A phenylalanine on a strand of the target, a WYL domain-containing protein from Sphingomonadales, lies at the heart of the site, flanked by a largely nonpolar helix face and a loop glutamate. A 92-residue minibinder is modelled against this surface. All structures and binding effects described here are computed, not measured.

Target sequence: MTAPTMFFEAIALQKCLMATYNKMVVKLAPHILYTRHDEMFIDAVTIERDGRPPRELKLGTFKLAGLNDVSLIEEKFEAMHGLYDQADSKYKGVTLFAVEPESAAA

Starting binder: MKKVKKALKISIKDLGIKLFALLDEESGENFVTLLDEEFETPKTVKEFKELKKKYPSMMLSIKKKKDLIKFIRLMFGDVEIEIEEIELEEEE

Backbone model:
Amino acid sequence: MTAPTMFFEAIALQKCLMATYNKMVVKLAPHILYTRHDEMFIDAVTIERDGRPPRELKLGTFKLAGLNDVSLIEEKFEAMHGLYDQADSKYKGVTLFAVEPESAAA
Amino acid sequence: MKKVKKALKISIKDLGIKLFALLDEESGENFVTLLDEEFETPKTVKEFKELKKKYPSMMLSIKKKKDLIKFIRLMFGDVEIEIEEIELEEEE
């Protein structure tokens, strides 16, 4: 399985990713994969940084080319719509794949 | 009287990935196969939604087919992409 396939699976199944970013090991909950200026990005919540939970949870932006040693792990996350705003203007007009919107009863 | 919805069936042949997406700018409904699996193309929106339950799915926003192709190539490299336009009947 290639690294790009892992990002698709992580978002579709809401599974966490482990990766190395800026020489730190991060556990990420990726919410949206998109392009900007012909580069690929994910906006994800960092669950752990070097094995420790952060002081507070925030949605961060990660360039895919800066993520190394990416692995998909079995830990799932729930989409954090309080931190991830799918209607944010930064996402308008971009090609994107994202977690499902807040579901209504089917 | 029946209405139709348009959809795209996208195959990335080198990777065995298929994406089936409704062309409804507000819904973004789709599903993805991450294995080289064959499925019968749904003929109705109801069949699409039942098929979607079997596979991972995401919210998708794509304005033009060429933007999708560019996105896939940025992500996966220079891969062979097949796109088929499909009409799905809405049963009412």

That phenylalanine, target Phe97, initially meets binder Leu19, Met58, Leu60, Leu68 and Phe71. Each mutant makes two changes to the template, the best binder so far, which stays in use until a mutant improves on it.

Mutant 1 has glutamine in place of loop residue Lys63 and valine in place of Leu68, in the second helix; the originals touch target Gly93 and Phe97, respectively. With these changes, binding is likely to be poorer. Neither new residue keeps a steady contact, perhaps because both are shorter.

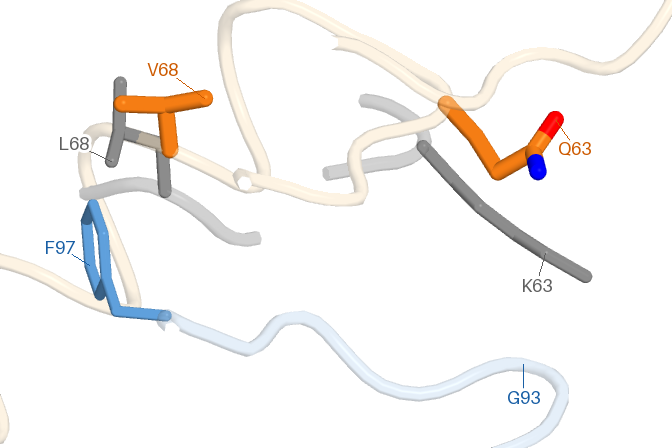
Gln63 and Val68 near target Gly93 and Phe97, with old side chains gray, new ones orange and target residues blue. These views use one predicted model apiece and draw its polar contacts as dashes; the text goes by what most predictions agree on, which may be fewer bonds.

Mutant 2 has tyrosine in place of Lys52, which forms a salt bridge from the first helix to target Glu100, and valine in place of Phe76, which rests on target Pro4, Thr5 and Phe8. The predicted interaction loses much of its strength. No reliable binding arrangement emerges; losing both a charge pair and nonpolar bulk may be why.

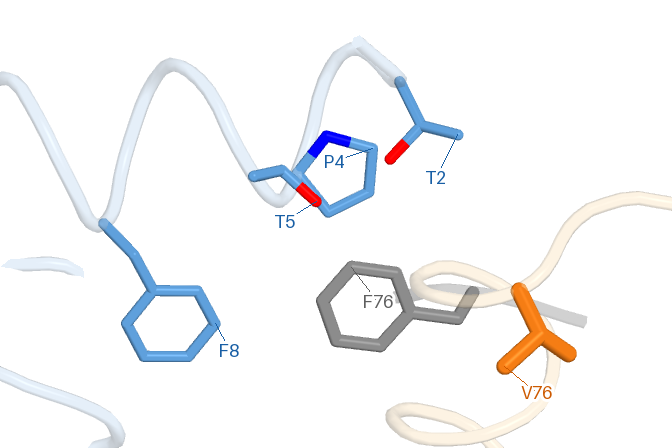
Valine in place of Phe76, near target Pro4, Thr5 and Phe8.

Mutant 3 has serine in place of Leu60, a fourth-strand residue against target Phe97, and alanine in place of Ile62, which grazes target Thr95. The binder's modelled hold is stronger, and this becomes the template. Ser60 hydrogen-bonds to the backbone of target Leu96, Ala62 has no steady contact, and binder Ser61 shifts its backbone pairing from target Leu96 to Thr95. Smaller side chains may let this segment settle closer to the target backbone.

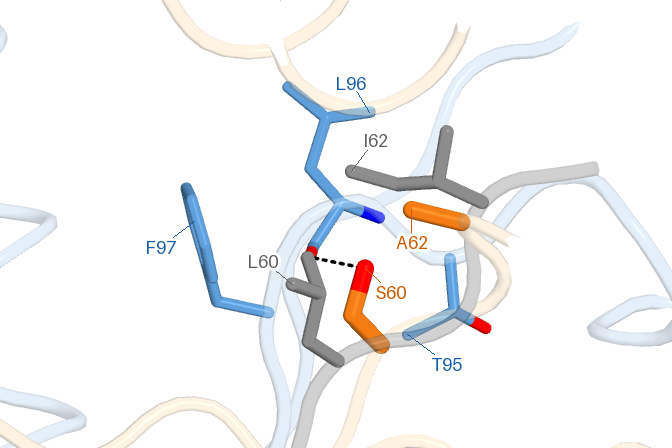
Serine and alanine in place of Leu60 and Ile62, near target Thr95, Leu96 and Phe97.

Mutant 4 has leucine in place of both Ile17, a second-strand residue touching target Phe8, and Pro56, a loop residue against target Ala12 and Leu13. The pair is expected to weaken binding greatly. Leu56 keeps the same partners, but Leu17 only brushes Phe8 and binder Ser57 stops packing against target Glu100. Proline's rigidity or isoleucine's shape may matter.

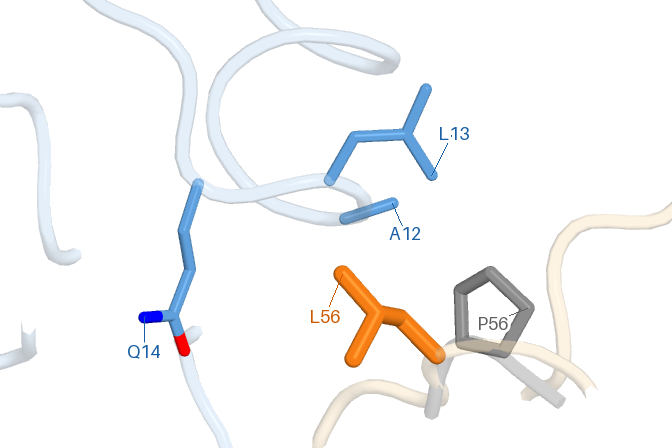
Leucine in place of Pro56, near target Ala12 and Leu13.

Mutant 5 has leucine in place of Ser61, which hydrogen-bonds to the target backbone at Val94 and Thr95, and tyrosine in place of Leu74, which skims target Thr35, Met40 and Leu96. Binding is likely to be far poorer. The binder cannot be placed with confidence, possibly because leucine lacks serine's hydroxyl and both replacements add bulk.

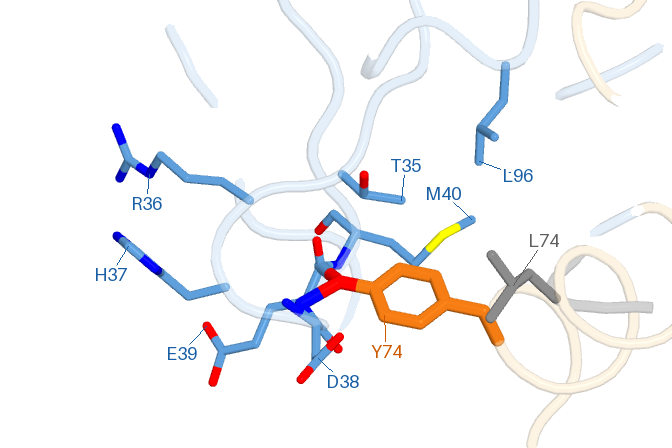
Tyrosine in place of Leu74, near target Thr35, Met40 and Leu96.

Mutant 6 has phenylalanine in place of Leu35, in the third strand, and leucine in place of Ile72, in the second helix; neither original steadily touches the target. The predicted interaction gains strength, and both changes join the template. Leu72 reaches target Phe97, plausibly covering the ring better, while Phe35 makes no lasting contact.

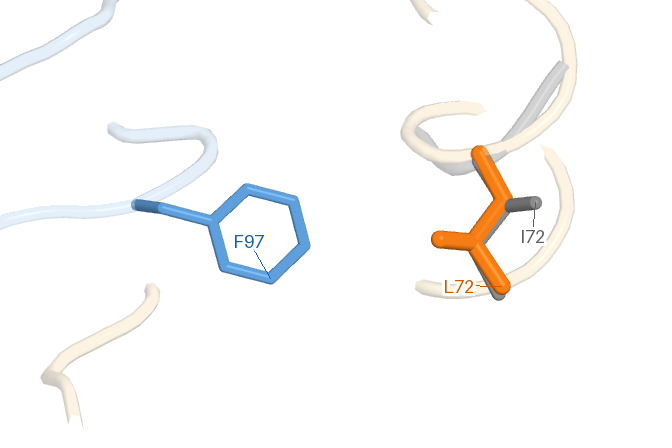
Leucine in place of Ile72, near target Phe97.

Mutant 7 has proline in place of Met58, which nestles among target Phe8, Ile11, Ala12 and Phe97, and glutamate in place of Ser61, which bonds to the target backbone from Gly93 to Thr95. The modelled hold is far weaker, with no dependable placement. Proline probably disrupts the strand and vacates a nonpolar patch, and glutamate cannot donate serine's side-chain hydrogen bonds.

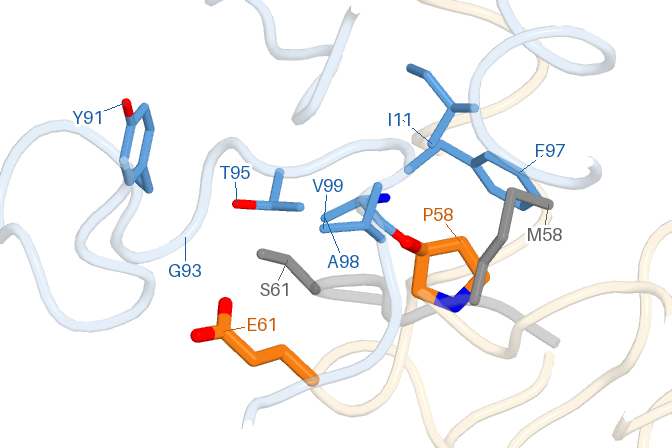
Proline and glutamate in place of Met58 and Ser61, near target Ile11, Thr95 and Phe97.

Mutant 8 has arginine in place of Lys53, a first-helix residue without steady contact, and valine in place of Leu74, which lightly touches target Thr35 and Met40. These changes are expected to weaken binding. Val74 rests on Met40, but binder Ser61, Phe71 and Phe76 lose contacts, suggesting a shift in how the binder sits.

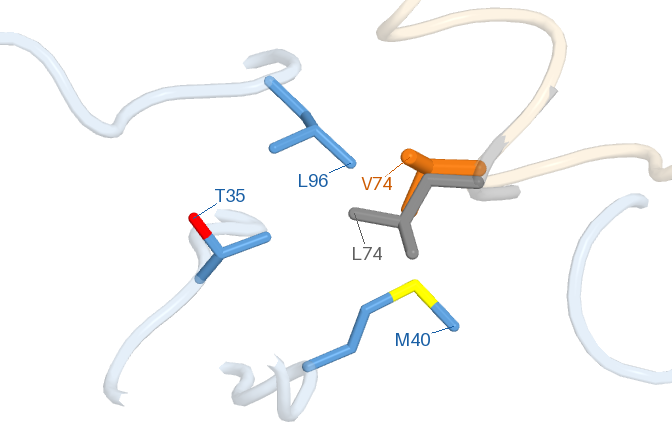
Valine in place of Leu74, near target Thr35 and Met40.

Mutant 9 has alanine in place of Ser60 and aspartate in place of Ser61; together the serines bond to the target backbone from Gly93 to Leu96. Binding is likely to be much poorer. No convincing complex forms, perhaps because both hydroxyls are gone and a negative charge suits backbone carbonyls badly.

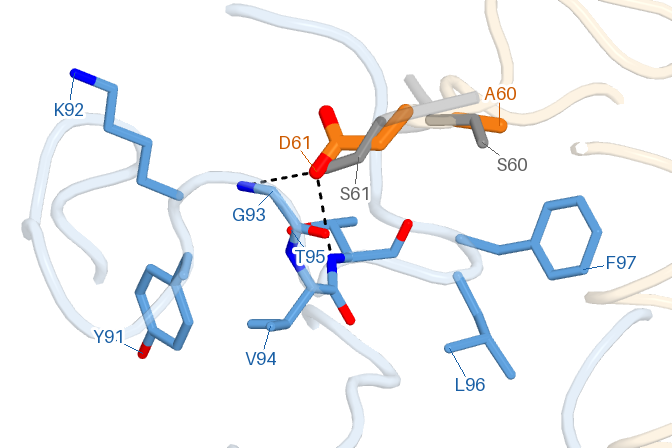
Alanine and aspartate in place of Ser60 and Ser61, near target Gly93 to Leu96.

Mutant 10 alters the third strand, with serine in place of Glu29, which has no steady contact, and leucine in place of Phe31, which touches target Ala104. The computed interaction gains strength, making this the template. Leu31 meets target Phe97, while Ser29 stays unengaged. Binder Asn30, Thr33 and Phe35 gain target Glu100, Phe8 and Glu9, respectively, suggesting that the whole strand fits more closely.

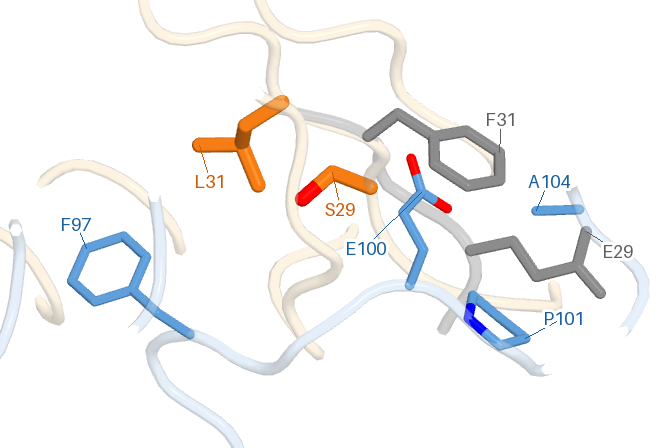
Serine and leucine in place of Glu29 and Phe31, near target Phe97, Glu100 and Ala104.

Mutant 11 has tryptophan in place of Ile17, which touches target Phe8, and proline in place of Phe71, which lies across target Val94, Thr95 and Leu96. The predicted hold is much weaker. Trp17 instead meets target Met1, Thr5 and Glu9, and Pro71 retains only Thr95. Proline offers less surface and may distort the second helix.

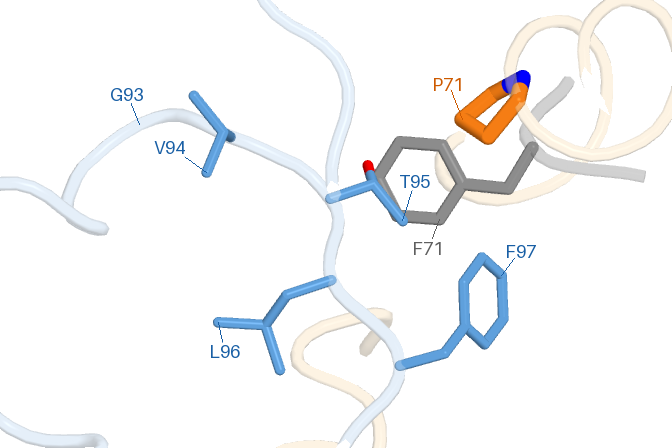
Proline in place of Phe71, near target Val94, Thr95 and Leu96.

Mutant 12 has phenylalanine in place of second-strand Leu22 and aspartate in place of loop residue Glu26, neither in steady contact. The pair is expected to leave binding about as it is, so the template stays. Both positions remain off the interface, which probably explains this, although binder Thr33 and Phe35 add contacts.

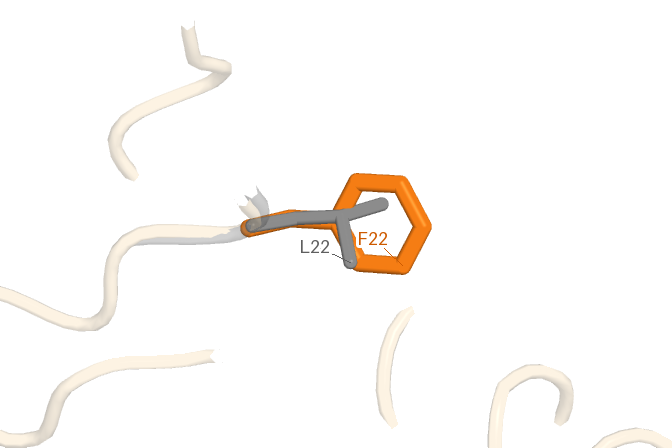
Phenylalanine in place of Leu22, with no target residue close enough to draw.

Mutant 13 has leucine in place of Ser60, which bonds to the target backbone at Thr95 and Leu96, and isoleucine in place of Phe71, which covers target Val94 to Leu96. Binding is likely to be far poorer. Both new residues touch target Phe97, and Ile71 also meets target Thr35 and Thr95, but this packing apparently cannot replace the hydrogen bonds and aromatic ring.

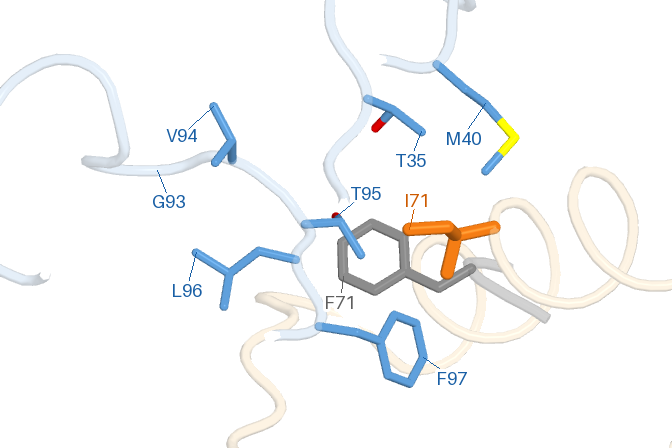
Isoleucine in place of Phe71, near target Thr35, Thr95 and Phe97.

Mutant 14 has leucine in place of both Ile17, against target Phe8, and Ser61, bonded to target Gly93 to Thr95. The modelled interaction loses a great deal of strength. Leu17 keeps Phe8, whereas Leu61 merely leans on target Leu96, so the lost hydrogen bonds seem the likelier cause.

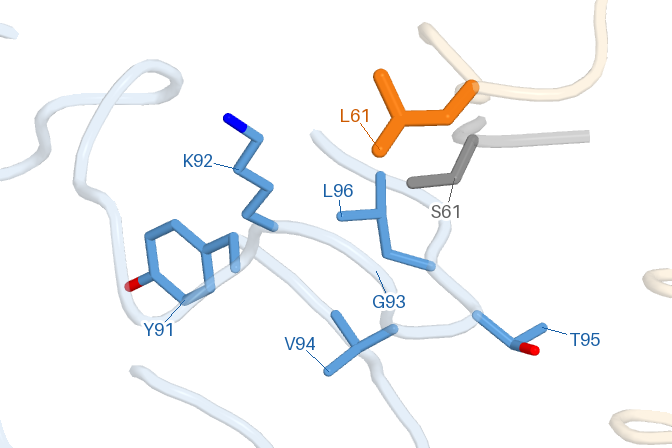
Leucine in place of Ser61, near target Gly93 to Leu96.

Mutant 15 has tyrosine in place of Lys52, the salt-bridge partner of target Glu100, and tryptophan in place of Phe71, which covers target Val94 to Leu96. The computed hold is far weaker, and the binder's position is uncertain. The missing charge, the larger ring or both may be responsible.

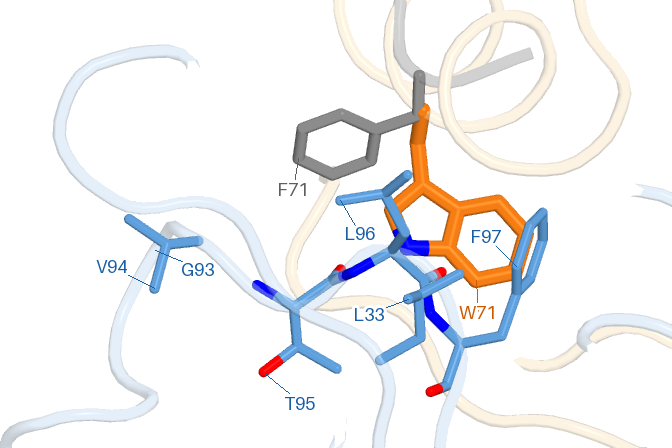
Tryptophan in place of Phe71, overlaid on the template's pose, near target Val94 to Phe97.

Mutant 16 has arginine in place of Leu19, a second-strand residue against target Phe8, and glutamine in place of Phe71, against target Val94 to Leu96. The pair is expected to weaken binding sharply. Arg19 still touches Phe8, and Gln71 meets Leu96 and bonds to the backbone of target Thr95. Polar side chains probably suit these packing sites poorly.

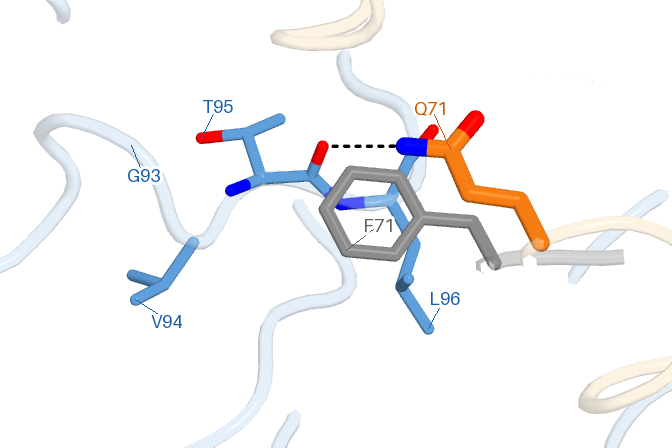
Glutamine in place of Phe71, near target Val94, Thr95 and Leu96.

Mutant 17 has tryptophan in place of Pro56, which touches target Leu13, and leucine in place of Ser60, bonded to target Thr95 and Leu96. Binding is likely to be much poorer. Trp56 spans target Glu9, Ala12 and Leu13, and Leu60 meets target Phe97. However, binder Ile17 and Leu19 leave target Phe8, as though the added bulk props the sheet away.

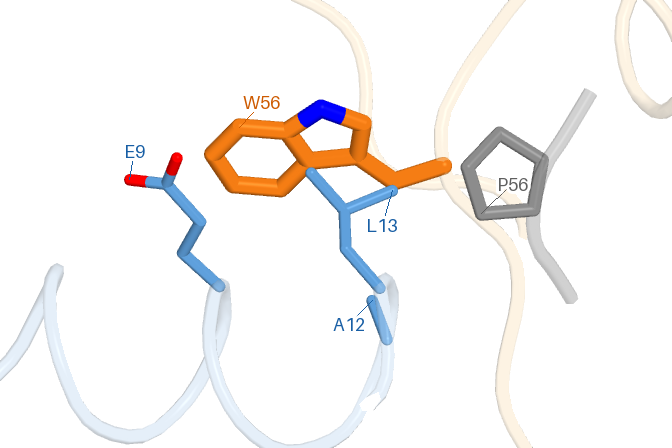
Tryptophan in place of Pro56, near target Glu9, Ala12 and Leu13.

Mutant 18 has phenylalanine in place of Ser60 and tryptophan in place of Ser61, the serines bonded along target Gly93 to Leu96. The predicted interaction loses much of its strength. Phe60 meets target Phe97, and Trp61 lies along the target loop, its backbone pairing with Leu96 as in the starting design. The rings forfeit the hydroxyl bonds and appear to displace the binder.

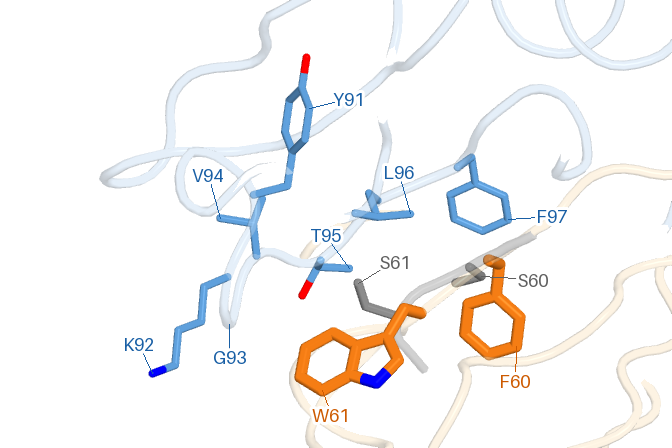
Phenylalanine and tryptophan in place of Ser60 and Ser61, near target Gly93 to Phe97.

Mutant 19 has leucine in place of loop residue Ala62, which grazes target Thr95, and tryptophan in place of Phe71, against target Val94 to Leu96. The modelled hold is much weaker. Leu62 still only grazes Thr95, while Trp71 keeps Leu96 but trades Val94 and Thr95 for target Thr35, perhaps because it is too large to lie as phenylalanine does.

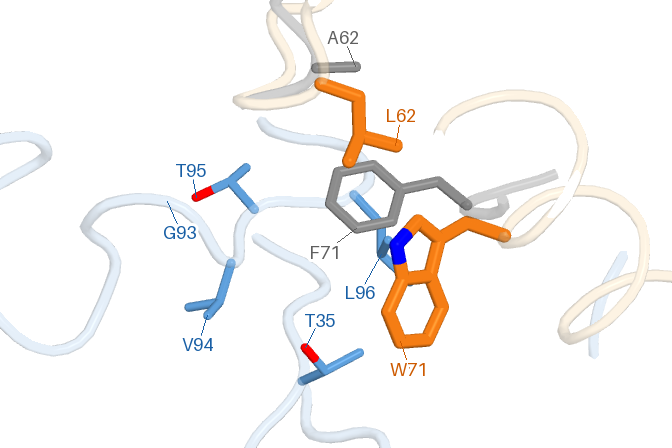
Leucine and tryptophan in place of Ala62 and Phe71, near target Thr35, Thr95 and Leu96.

The best design is mutant 10, which is predicted to bind far better than the starting binder. Its accumulated changes give it Ser29, Leu31, Phe35, Ser60, Ala62 and Leu72.

Final binder: MKKVKKALKISIKDLGIKLFALLDEESGSNLVTLFDEEFETPKTVKEFKELKKKYPSMMSSAKKKKDLIKFLRLMFGDVEIEIEEIELEEEE

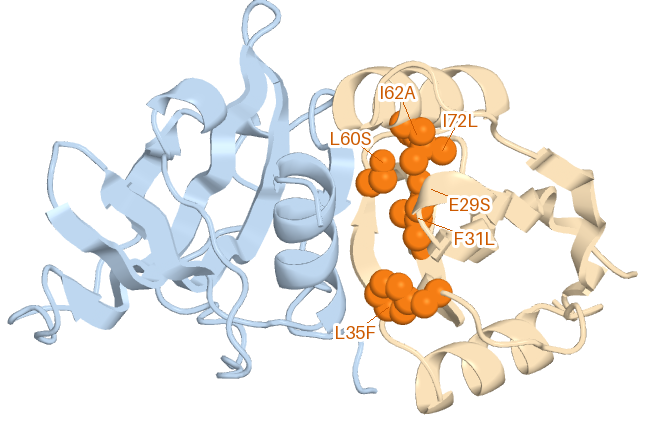
The final complex, with the target pale blue, the binder pale orange and side chains that differ from the start as orange spheres.

The predictions favor a binder that covers target Phe8 and Phe97 with mostly nonpolar side chains. Binder Met58 and Met75 touch both rings; Ile17, Leu19, Thr33 and Phe76 meet Phe8, and Leu31 meets Phe97. The target backbone from Gly93 to Leu96 appears to call for small hydrogen-bond donors, serines at binder positions 60 and 61, with phenylalanine at 71 packed alongside. Target Glu100 is served by a positive charge at binder position 52 and polar side chains at 30 and 57.

Because the changes come in pairs, individual roles remain inferences. Even so, the predictions favor avoiding bulky or acidic replacements for the two serines, proline within the contacting strand or helix, large residues at 56, valine at 68, 74 or 76, loss of the charge at 52, and smaller, larger or polar substitutes for Phe71.